Designing an antibody Fv against a BppU N-terminal domain-containing protein

How can one antibody surface satisfy exposed backbone, oily side chains and charged loops at once? This site on a BppU N-terminal domain-containing protein presents all three. Covering nonpolar surface is generally favorable, but a polar group that loses its water needs a new partner.

Target sequence: MSNFVFKRGDTFNLNLQLVDMDDALQYPANDVRRAIDLTGYTFTSQVKTLDGTAVATLTCAVLNQSTQKGWLNVKSEASTAAWPLGLCQMDIKAVVSGTTQHTETLTFQVIDGVTA

Starting Fv: VH: QVQLVESGGGVVRPGRSLRLSCAASGFTFSKFEMNWVRQAPGKGLEWVAYISFNGKYKYYRDSVKGRFTISRDDSKNTLYLQMNSLRTEDTAVYYCARGPQSFGDRLIRGMGLDVWGLGTTVTVSS VL: DIVMTQSPLSLSVTPGEPASISCRSSQSLQYGDAPPFLDWYLQKPGHSPQLLIYLASNRLSGVPDRFSGSGSGTEYTLKISRVEAEDVGVYYCMQDYQIPYTFGQGTKLEIK

The predicted pose of the binder on its target:
């Protein structure tokens, strides 16, 4: 069983690639040529407790689309040391050409580290 | 909590069939790519099969093509591996493993196989 | 198929000392300057594998910061800055750059 845990005070940082699963592309499902040009996308992301209390707004940076097509970085620029202990949740909201979509909600447990 | 639990393993003679199941809970199964990975006794990990979140793409390692079929039933949150014409070389612990999540008609890559089941043992012997 | 080669195949380490495991691929695991599709897994004795590091250097949440990954192109390294008893097991690199996905042979880490 895998449970996601996050030690507060650590860097919260995600790198991910968006690929297009449209059948018309006729590439294998995991082919890098399915990468989506993220030009024109707006990404936002928040961390909240399960009851909806705001914890953090994450910075979403679209990487250089000519050399790193489809790549997005999502991170906390602020320190995570004050994040509340217990279950938190996040997702990523994407807006392009008036269409809004959210990723699946990621739930994770915030804990203290052993080393100060 | 996110969990994967395999079942359906057993001891069979060569040439026979088994169907493995992997029950998923704690996440929206229909939005994730799924894999089977196996491990022969005393050996390393070996990827076996992949199925896309929408079920349209299925891929297999060469040694099992034509004999194994991966499938999913999203209404039951269950991944399957139908194993036909079993050989002694197929003896292994079989794991299901969760792959990338979908995002609308898109797939988010980069997180590897982040959730693994406990495994189910398949023994093929005379 | 992309062949993944690990070295060493076994390590015996005194607790508190560093360990280093290398993984080489038969072709590049990155498209241009993009992050490489190279993951590291640990299989503790009697357990299923667990993901430690994805995209060569990104630690999964909950993985101790004594684990670090690096590398690009065809050469990758997993380092443990101070080995603890709980780190015992077999470490695997895997590429998910292209089908079929392939693992290295594994590196068994033991405590002296």
């Amino acid at each position: 069983m895998s449970n996601f845990v996050f030690k507060r005070g650590d860097t919260f940082n995600l790198n991910l690639q968006l690929v297009d699963m449209d059948d018309a592309l006729q590439y294998p499902a995991n082919d890098v040529r399915r990468a989506i040009d993220l030009t024109g996308y707006t990404f936002t992301s928040q961390v909240k407790t399960l009851d909806g209390t705001a914890v953090a707004t994450l910075t979403c940076a679209v990487l250089n689309q000519s050399t790193q097509k489809g790549w997005l970085n999502v991170k906390s620029e602020a320190s995570t040391a004050a994040w509340p202990l217990g279950l938190c949740q996040m997702d990523i909201k994407a807006v392009v050409s008036g269409t809004t979509q959210h990723t699946e909600t990621l739930t994770f447990q915030v804990i203290d580290g052993v080393t100060a | 909590q996110v969990q994967l639990v395999e079942s359906g393993g057993g001891v069979v003679r060569p040439g026979r069939s088994l169907r493995l199941s992997c029950a998923a809970s704690g996440f929206t199964f229909s939005k994730f790519e799924m894999n089977w990975v196996r491990q022969a006794p005393g050996k390393g990990l070996e990827w076996v099969a992949y199925i896309s979140f929408n079920g349209k793409y299925k891929y297999y390692r060469d040694s099992v093509k034509g004999r194994f079929t991966i499938s999913r039933d999203d209404s039951k949150n269950t991944l399957y591996l139908q194993m036909n014409s079993l050989r002694t070389e197929d003896t292994a612990v079989y794991y299901c493993a969760r792959g990338p999540q979908s995002f609308g008609d898109r797939l988010i890559r980069g997180m590897g196989l982040d959730v693994w089941g406990l495994g189910t043992t398949v023994t093929v012997s005379s | 198929d992309i062949v993944m080669t690990q070295s060493p195949l076994s390590l015996s380490v005194t607790p508190g000392e560093p360990a280093s495991i290398s993984c080489r691929s038969s072709q590049s695991l990155q498209y241009g300057d993009a992050p490489p599709f190279l993951d590291w897994y640990l299989q503790k004795p009697g357990h299923s594998p667990q993901l430690l590091i994805y995209l060569a250097s990104n630690r999964l949440s909950g993985v101790p910061d004594r684990f670090s990954g690096s590398g690009s192109g065809t050469e990758y390294t997993l380092k443990i800055s101070r080995v603890e008893a709980e780190d015992v097991g077999v470490y695997y690199c895997m590429q998910d750059y292209q089908i079929p996905y392939t693992f290295g042979q594994g590196t068994k880490l033991e405590i002296k």

Every structure and binding outcome here comes from computation, and none from measurement. Binder residues are labelled heavy or light, and numbering runs sequentially along each chain, without an antibody numbering scheme. Each step makes replacements in the template, the best design so far, and is judged against it.

1. Problem: For binding, is heavy p.Arg109Leu an improvement or a regression? Solution: A predicted regression, so the template stands. Heavy Arg109 pairs its backbone with target Gln17, lies against target Val19 and Asn30, and hydrogen-bonds to the latter's backbone. With leucine the pose shifts, and the residue meets only target Leu16. Arginine's long, polar side chain may help seat this CDR-H3 loop.

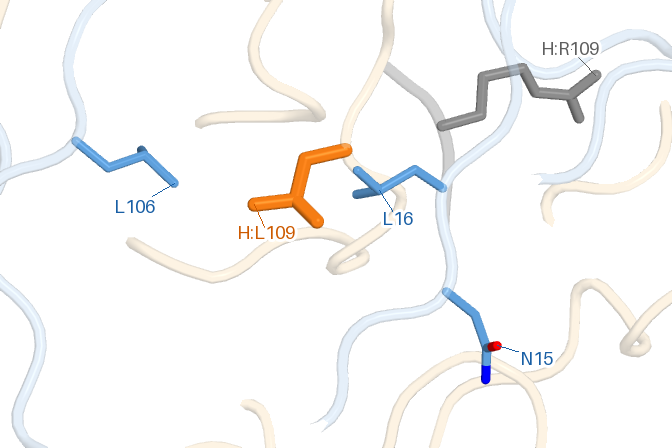
Heavy p.Arg109Leu, with the old binder laid onto the new pose, shows the old side chain in gray, the new in orange and target Asn15, Leu16 and Leu106 in blue. Here and below, any dashes link polar atoms that lie close in one sampled model; the discussion ignores those that don't recur across predictions.

2. Problem: Is light p.Tyr31Arg expected to enhance or reduce affinity? Solution: It is expected to do neither, and tyrosine stays. The CDR-L1 ring rests on target Val32, whereas arginine only grazes target Val32, Arg33 and Thr67. New contacts elsewhere, including light Phe37 against target Gln17, may offset the lost packing.

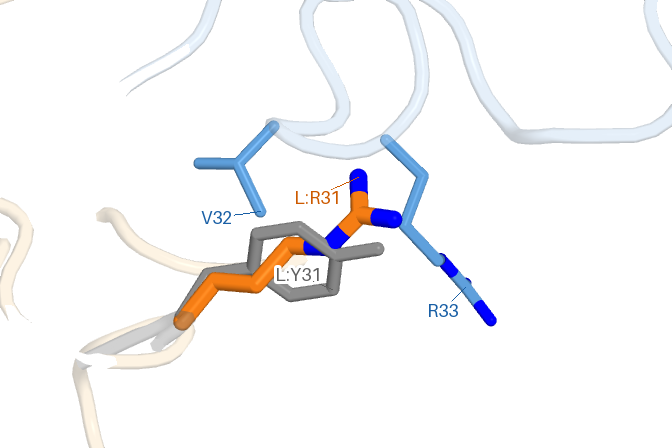
Light p.Tyr31Arg is shown with target Val32 and Arg33.

3. Problem: Before light p.Tyr31Met goes on an order sheet, does it hurt binding? Solution: No, it is predicted to be essentially neutral, and the template is unchanged. Methionine's flexible, nonpolar chain takes over the ring's contact with target Val32. Together with the arginine result, this suggests that the position does not need an aromatic side chain.

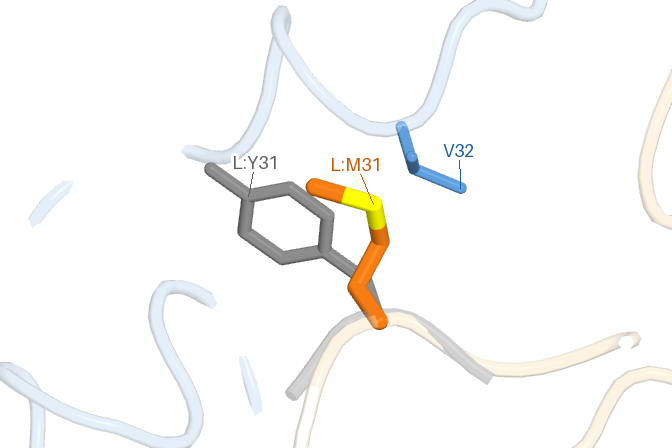
Light p.Tyr31Met is shown with target Val32.

4. Problem: At a best estimate, does heavy p.Tyr57Leu strengthen, weaken or preserve binding? Solution: It preserves it, by this prediction, and is not adopted. In CDR-H2, tyrosine covers target Met21 and Ala29 and hydrogen-bonds to target Asp23 and Arg34. Leucine keeps only the alanine contact. Those hydrogen bonds may be worth little because water can serve the same loop residues.

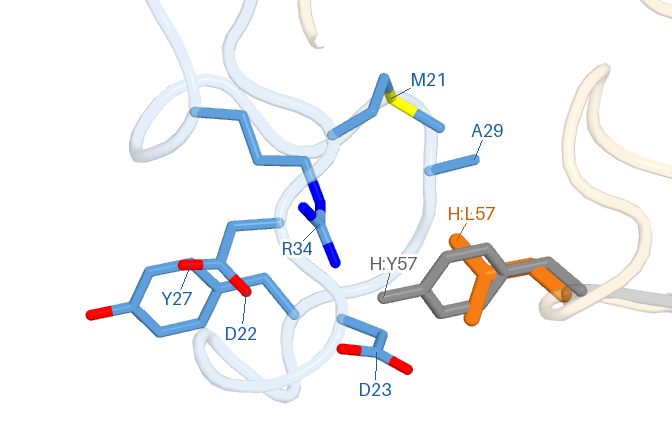
Heavy p.Tyr57Leu appears with target Met21, Asp23, Ala29 and Arg34.

5. Problem: Might heavy p.Tyr59Leu + light p.Asn58Arg bind more poorly? Solution: Yes, poorer binding is expected, and neither replacement is kept. Heavy Tyr59 leans on target Pro28 and bonds to the backbone of target Ala29, while light Asn58 skims target Asn13 and Asn15. The variant cannot be placed reliably on the target, so its contacts are unknown. The lost hydroxyl or the added bulky cation could be responsible.

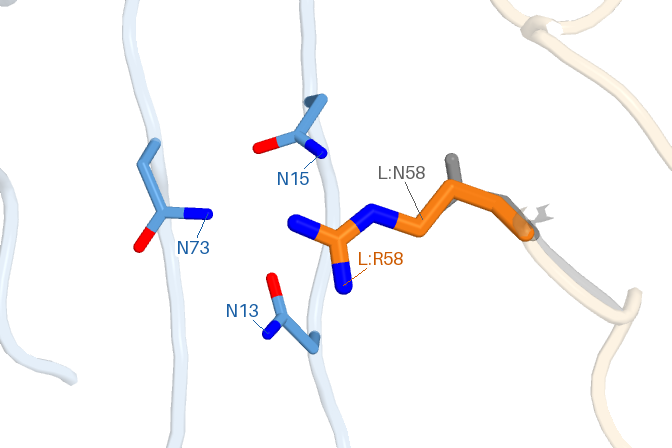
Light p.Asn58Arg appears with target Asn13, Asn15 and Asn73.

6. Problem: Would heavy p.Gly112Asp be worth keeping for binding? Solution: Yes, predicted binding improves, and this becomes the template. Neither glycine nor aspartate makes a lasting target contact from this CDR-H3 position. Elsewhere, heavy Val2 now meets target Met1 and Ser2, and light Ser61 bonds to the backbone of target Val5. Replacing flexible glycine may steady the loop, but no direct contact explains the gain.

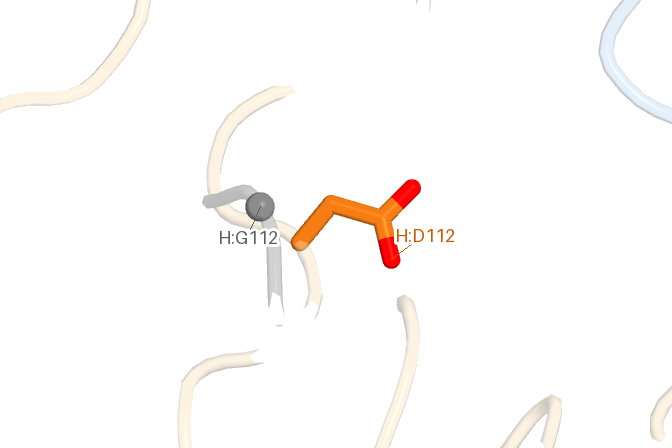
Heavy p.Gly112Asp has no target residue near enough to draw.

7. Problem: Is heavy p.Tyr59Met + heavy p.Arg109Leu an improvement or a regression over the template? Solution: A computed regression, so both are dropped. Methionine gives up tyrosine's hold on target Pro28 and Ala29. This time leucine retains the backbone pairing with target Gln17 and the packing against target Val19 and Asn30, but again lacks arginine's bond to the asparagine backbone. Both replacements remove a side-chain hydrogen bond to target backbone, a plausible cost that this step cannot divide between them.

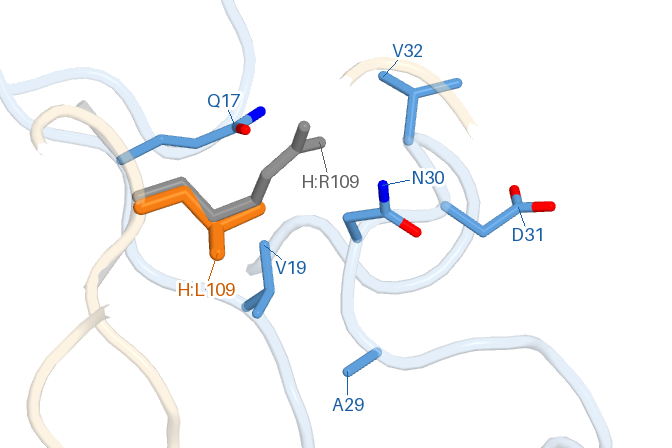
Heavy p.Arg109Leu is drawn with target Gln17, Val19 and Asn30.

8. Problem: Is heavy p.Tyr57Phe + heavy p.Asp105Met expected to raise or lower affinity? Solution: It is expected to lower it greatly, and the template stands. Phenylalanine lacks the hydroxyl that bonds to target Asp23 and Arg34, and methionine replaces a CDR-H3 carboxylate that only brushes target Met21. No trustworthy pose emerges to show new contacts. Since leucine is tolerated at heavy position 57, suspicion leans toward losing the aspartate, perhaps through loop shape, but that replacement is not tested alone.

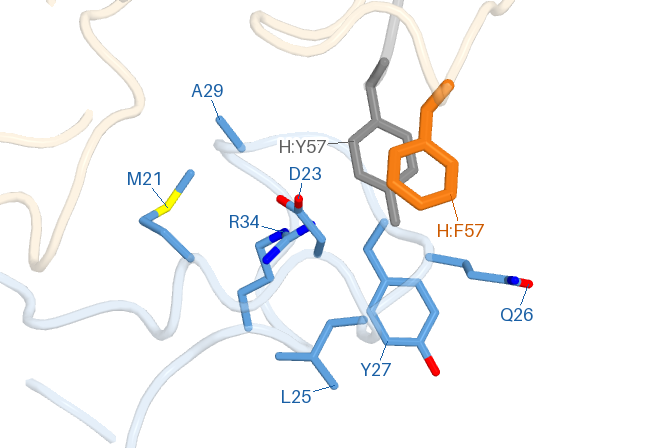
Heavy p.Tyr57Phe is drawn with target Met21, Asp23, Ala29 and Arg34.

9. Problem: Before ordering heavy p.Leu113Met, should we expect it to hurt binding? Solution: No, it is modelled as essentially neutral, and leucine remains. Neither side chain consistently reaches the target from this part of CDR-H3. Exchanging nonpolar residues of similar size probably disturbs little.

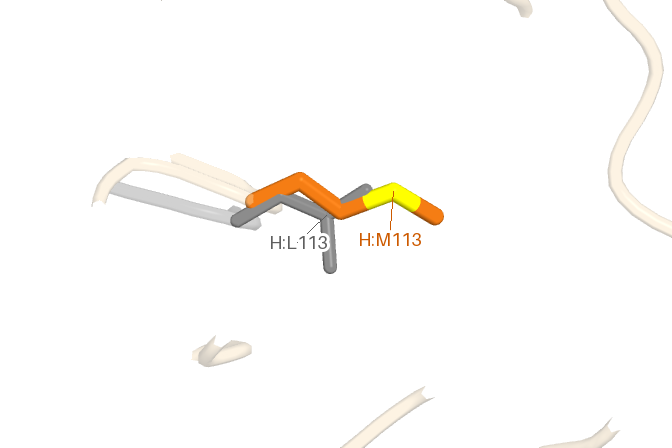
Heavy p.Leu113Met has no target residue within drawing range.

10. Problem: Is heavy p.Gly104Gln most likely to strengthen, weaken or preserve binding? Solution: It weakens it, by this prediction, so glycine stays. Glycine scarcely reaches target Gln101, whereas glutamine lies against it and forms a hydrogen bond. Meanwhile, heavy Gln1 loses its contacts with target Met1. The local gain does not explain the result; the CDR-H3 loop may need glycine's small size or backbone freedom.

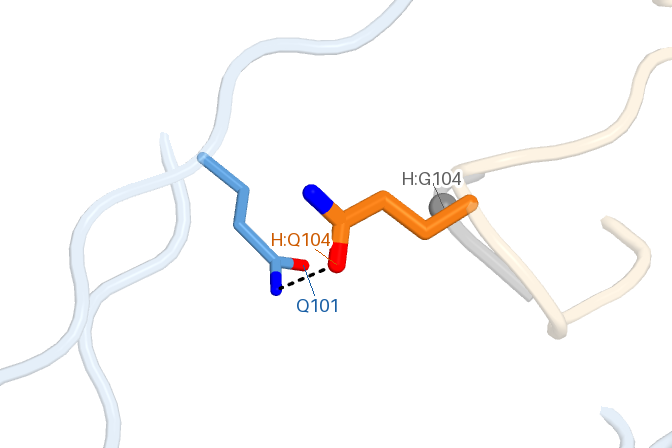
Heavy p.Gly104Gln is shown with target Gln101.

11. Problem: Might heavy p.Ile108Val + light p.Leu60Pro bind less well? Solution: Yes, weaker binding is expected, and the pair is set aside. Heavy Ile108 spans target Leu16 and Thr103, while the shorter valine reaches only the former. Light position 60 has no persistent target contact in this template or the variant, but neighboring light Ser61 loses its bond to target Val5. Reduced packing, proline's constraint on CDR-L2, or both could account for the decline.

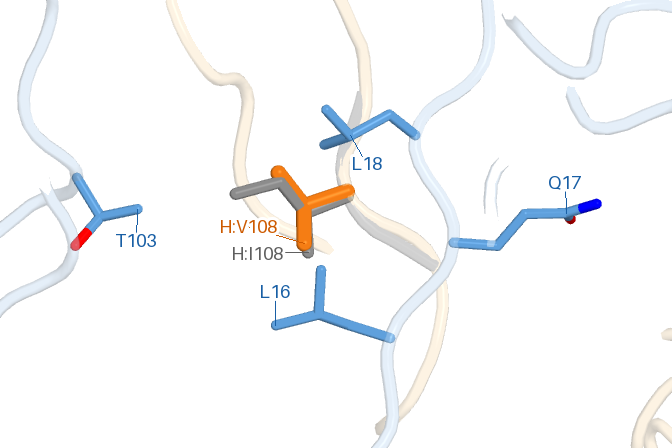
Heavy p.Ile108Val is shown with target Leu16, Leu18 and Thr103.

12. Problem: If light p.Ser61Leu were adopted, would it be worth keeping? Solution: Yes, computed binding improves, and it joins the template. In CDR-L2, serine touches target Phe4 and Phe6 and bonds to the backbone of target Val5. Leucine instead nestles among target Phe6, Phe12 and Phe108. Covering this aromatic cluster appears to outweigh losing both the hydrogen bond and the contacts of heavy Val2 with target Met1 and Ser2.

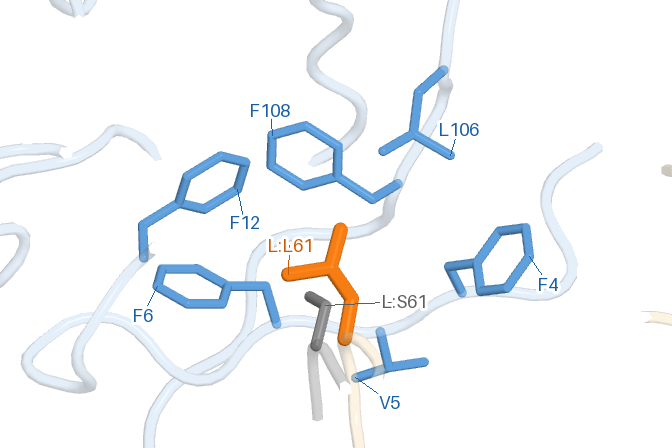
Light p.Ser61Leu appears with target Phe4, Val5, Phe6, Phe12 and Phe108.

13. Problem: Does light p.Tyr97Leu count as an improvement or a regression? Solution: Neither; predicted binding is on par, and tyrosine is retained. The CDR-L3 ring sits against target Val32, while leucine only brushes target Asn30. As in step 2, giving up a contact with this valine seems to cost little.

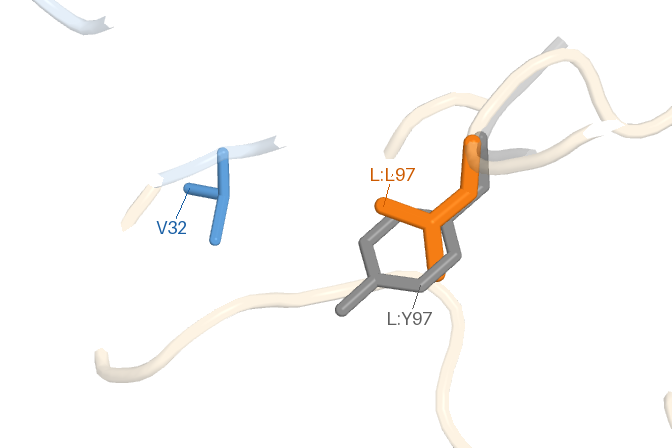
Light p.Tyr97Leu appears with target Val32.

14. Problem: Is heavy p.Lys31Arg + light p.Pro35Phe expected to enhance or reduce affinity? Solution: It is expected to enhance it, and both enter the template. Heavy Lys31 hardly reaches target Glu104, but arginine lies along it, forms a salt bridge and bonds to the backbone of target His102. Light Pro35 contacts target Trp71, and phenylalanine extends that coverage to target Asn15 and Leu63. Some contacts elsewhere disappear, including heavy Ile108 with target Thr103. Both the branched cation and the broad ring suit their surroundings, so neither can claim the gain alone.

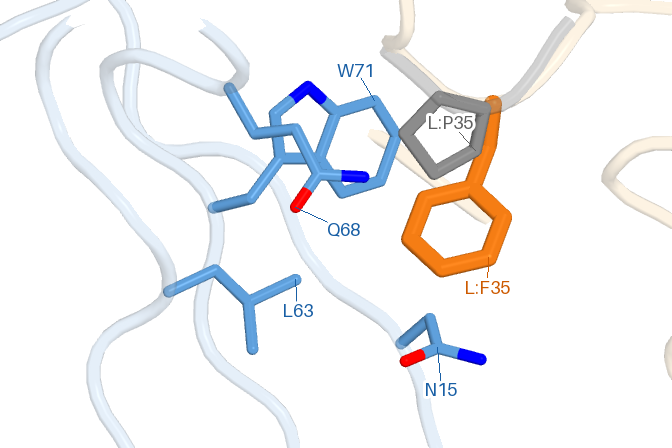
Light p.Pro35Phe is drawn with target Asn15, Leu63, Gln68 and Trp71.

15. Problem: Before heavy p.Arg106Phe is ordered, does it harm binding? Solution: No, the predicted effect is neutral, and arginine stays. Both residues rest against target Ile36 from CDR-H3. Phenylalanine also meets target Tyr41, while light Phe35 loses target Leu63. Nonpolar contact may matter more here than positive charge.

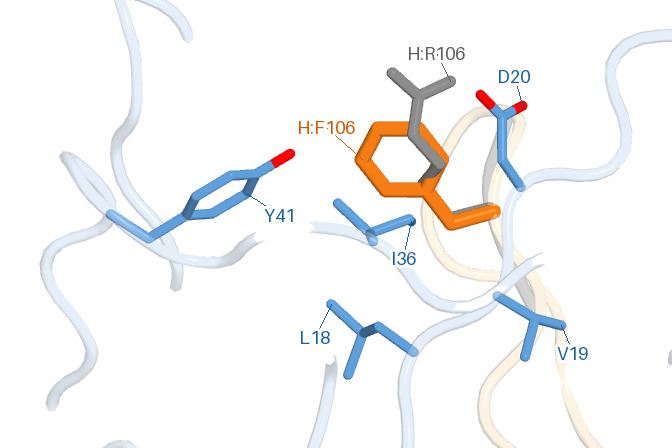
Heavy p.Arg106Phe is drawn with target Leu18, Ile36 and Tyr41.

16. Problem: Would you estimate that light p.Tyr54Ile strengthens, weakens or preserves binding? Solution: It preserves it, as computed, leaving the template unchanged. This framework tyrosine skims target Asn13, Leu14 and Asn15, and isoleucine makes no sustained contact. Heavy Arg106 regains a bond to target Gln101 and heavy Ile108 again meets target Thr103, without evident net benefit.

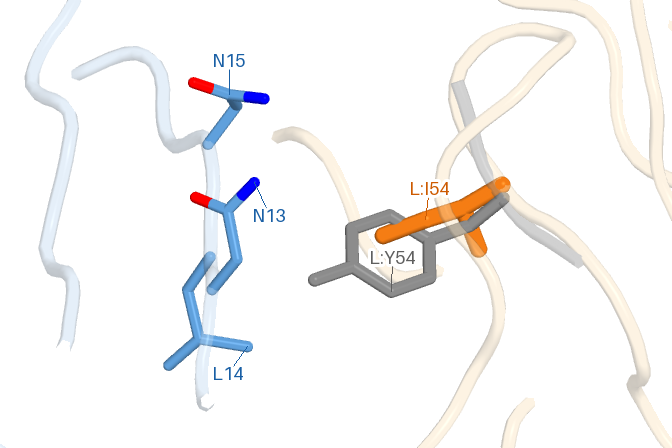
Light p.Tyr54Ile is shown with target Asn13, Leu14 and Asn15.

17. Problem: Might light p.Tyr101Gln bind more poorly? Solution: No, similar binding is expected, and the template keeps tyrosine. The CDR-L3 tyrosine hydrogen-bonds to target Asn30, whereas glutamine finds no regular target partner. Water may readily replace that bond.

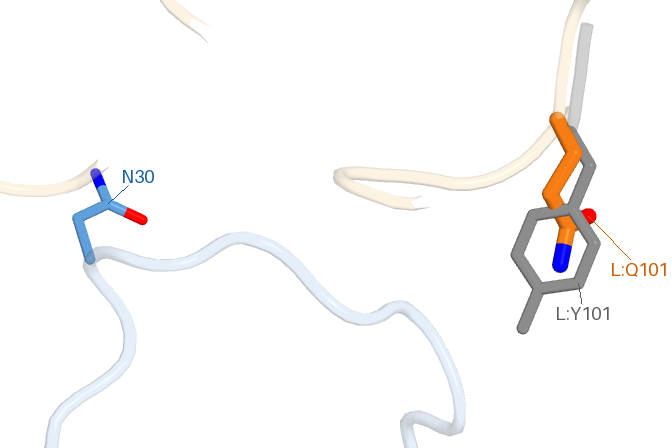
Light p.Tyr101Gln is shown with target Asn30.

The best design overall carries heavy p.Lys31Arg + heavy p.Gly112Asp + light p.Pro35Phe + light p.Ser61Leu. It is predicted to bind far better than the starting Fv, and its interface is modelled with confidence.

Final Fv: VH: QVQLVESGGGVVRPGRSLRLSCAASGFTFSRFEMNWVRQAPGKGLEWVAYISFNGKYKYYRDSVKGRFTISRDDSKNTLYLQMNSLRTEDTAVYYCARGPQSFGDRLIRGMDLDVWGLGTTVTVSS VL: DIVMTQSPLSLSVTPGEPASISCRSSQSLQYGDAFPFLDWYLQKPGHSPQLLIYLASNRLLGVPDRFSGSGSGTEYTLKISRVEAEDVGVYYCMQDYQIPYTFGQGTKLEIK

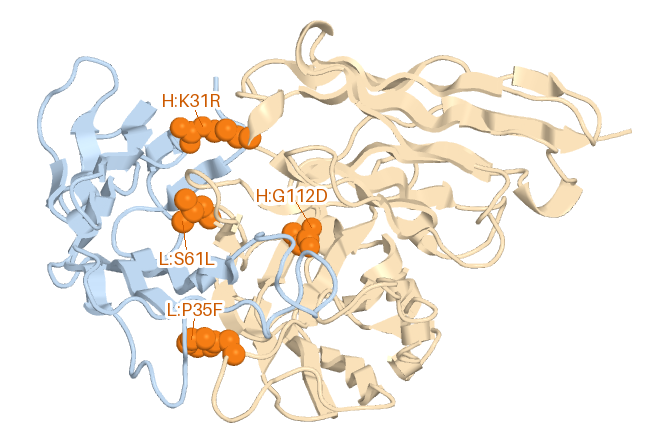
The whole final complex shows the target in pale blue and the binder in pale orange, with side chains that differ from the start as orange spheres.

What, then, does this target want? The predictions favor a CDR-H3 that runs along a target strand, with heavy Leu107 and Arg109 pairing backbones with target Val19 and Gln17. Nonpolar heavy Phe103 and Ile108 cover the neighboring surface around target Leu16 and Leu18. Arginine is preferred to leucine at heavy 109, plausibly for its bond to the backbone of target Asn30. In the same loop, glycine is preferred to glutamine at heavy 104, and aspartate to glycine at heavy 112, apparently for indirect reasons.

Around that core, the predictions favor a hydrophobic leucine at light 61 against target Phe6, Phe12 and Phe108. They also favor, as a pair, arginine at heavy 31 beside target Glu104 and an aromatic ring at light 35 beside target Trp71. Heavy 57, 106 and 113 and light 31, 54, 97 and 101 tolerate the single replacements tried, without gain.

Beyond leucine at heavy 109 and glutamine at heavy 104, the predictions counsel caution about removing heavy Tyr59 or Asp105, shortening heavy Ile108, or placing arginine at light 58 or proline at light 60, although each of these warnings rests on paired replacements.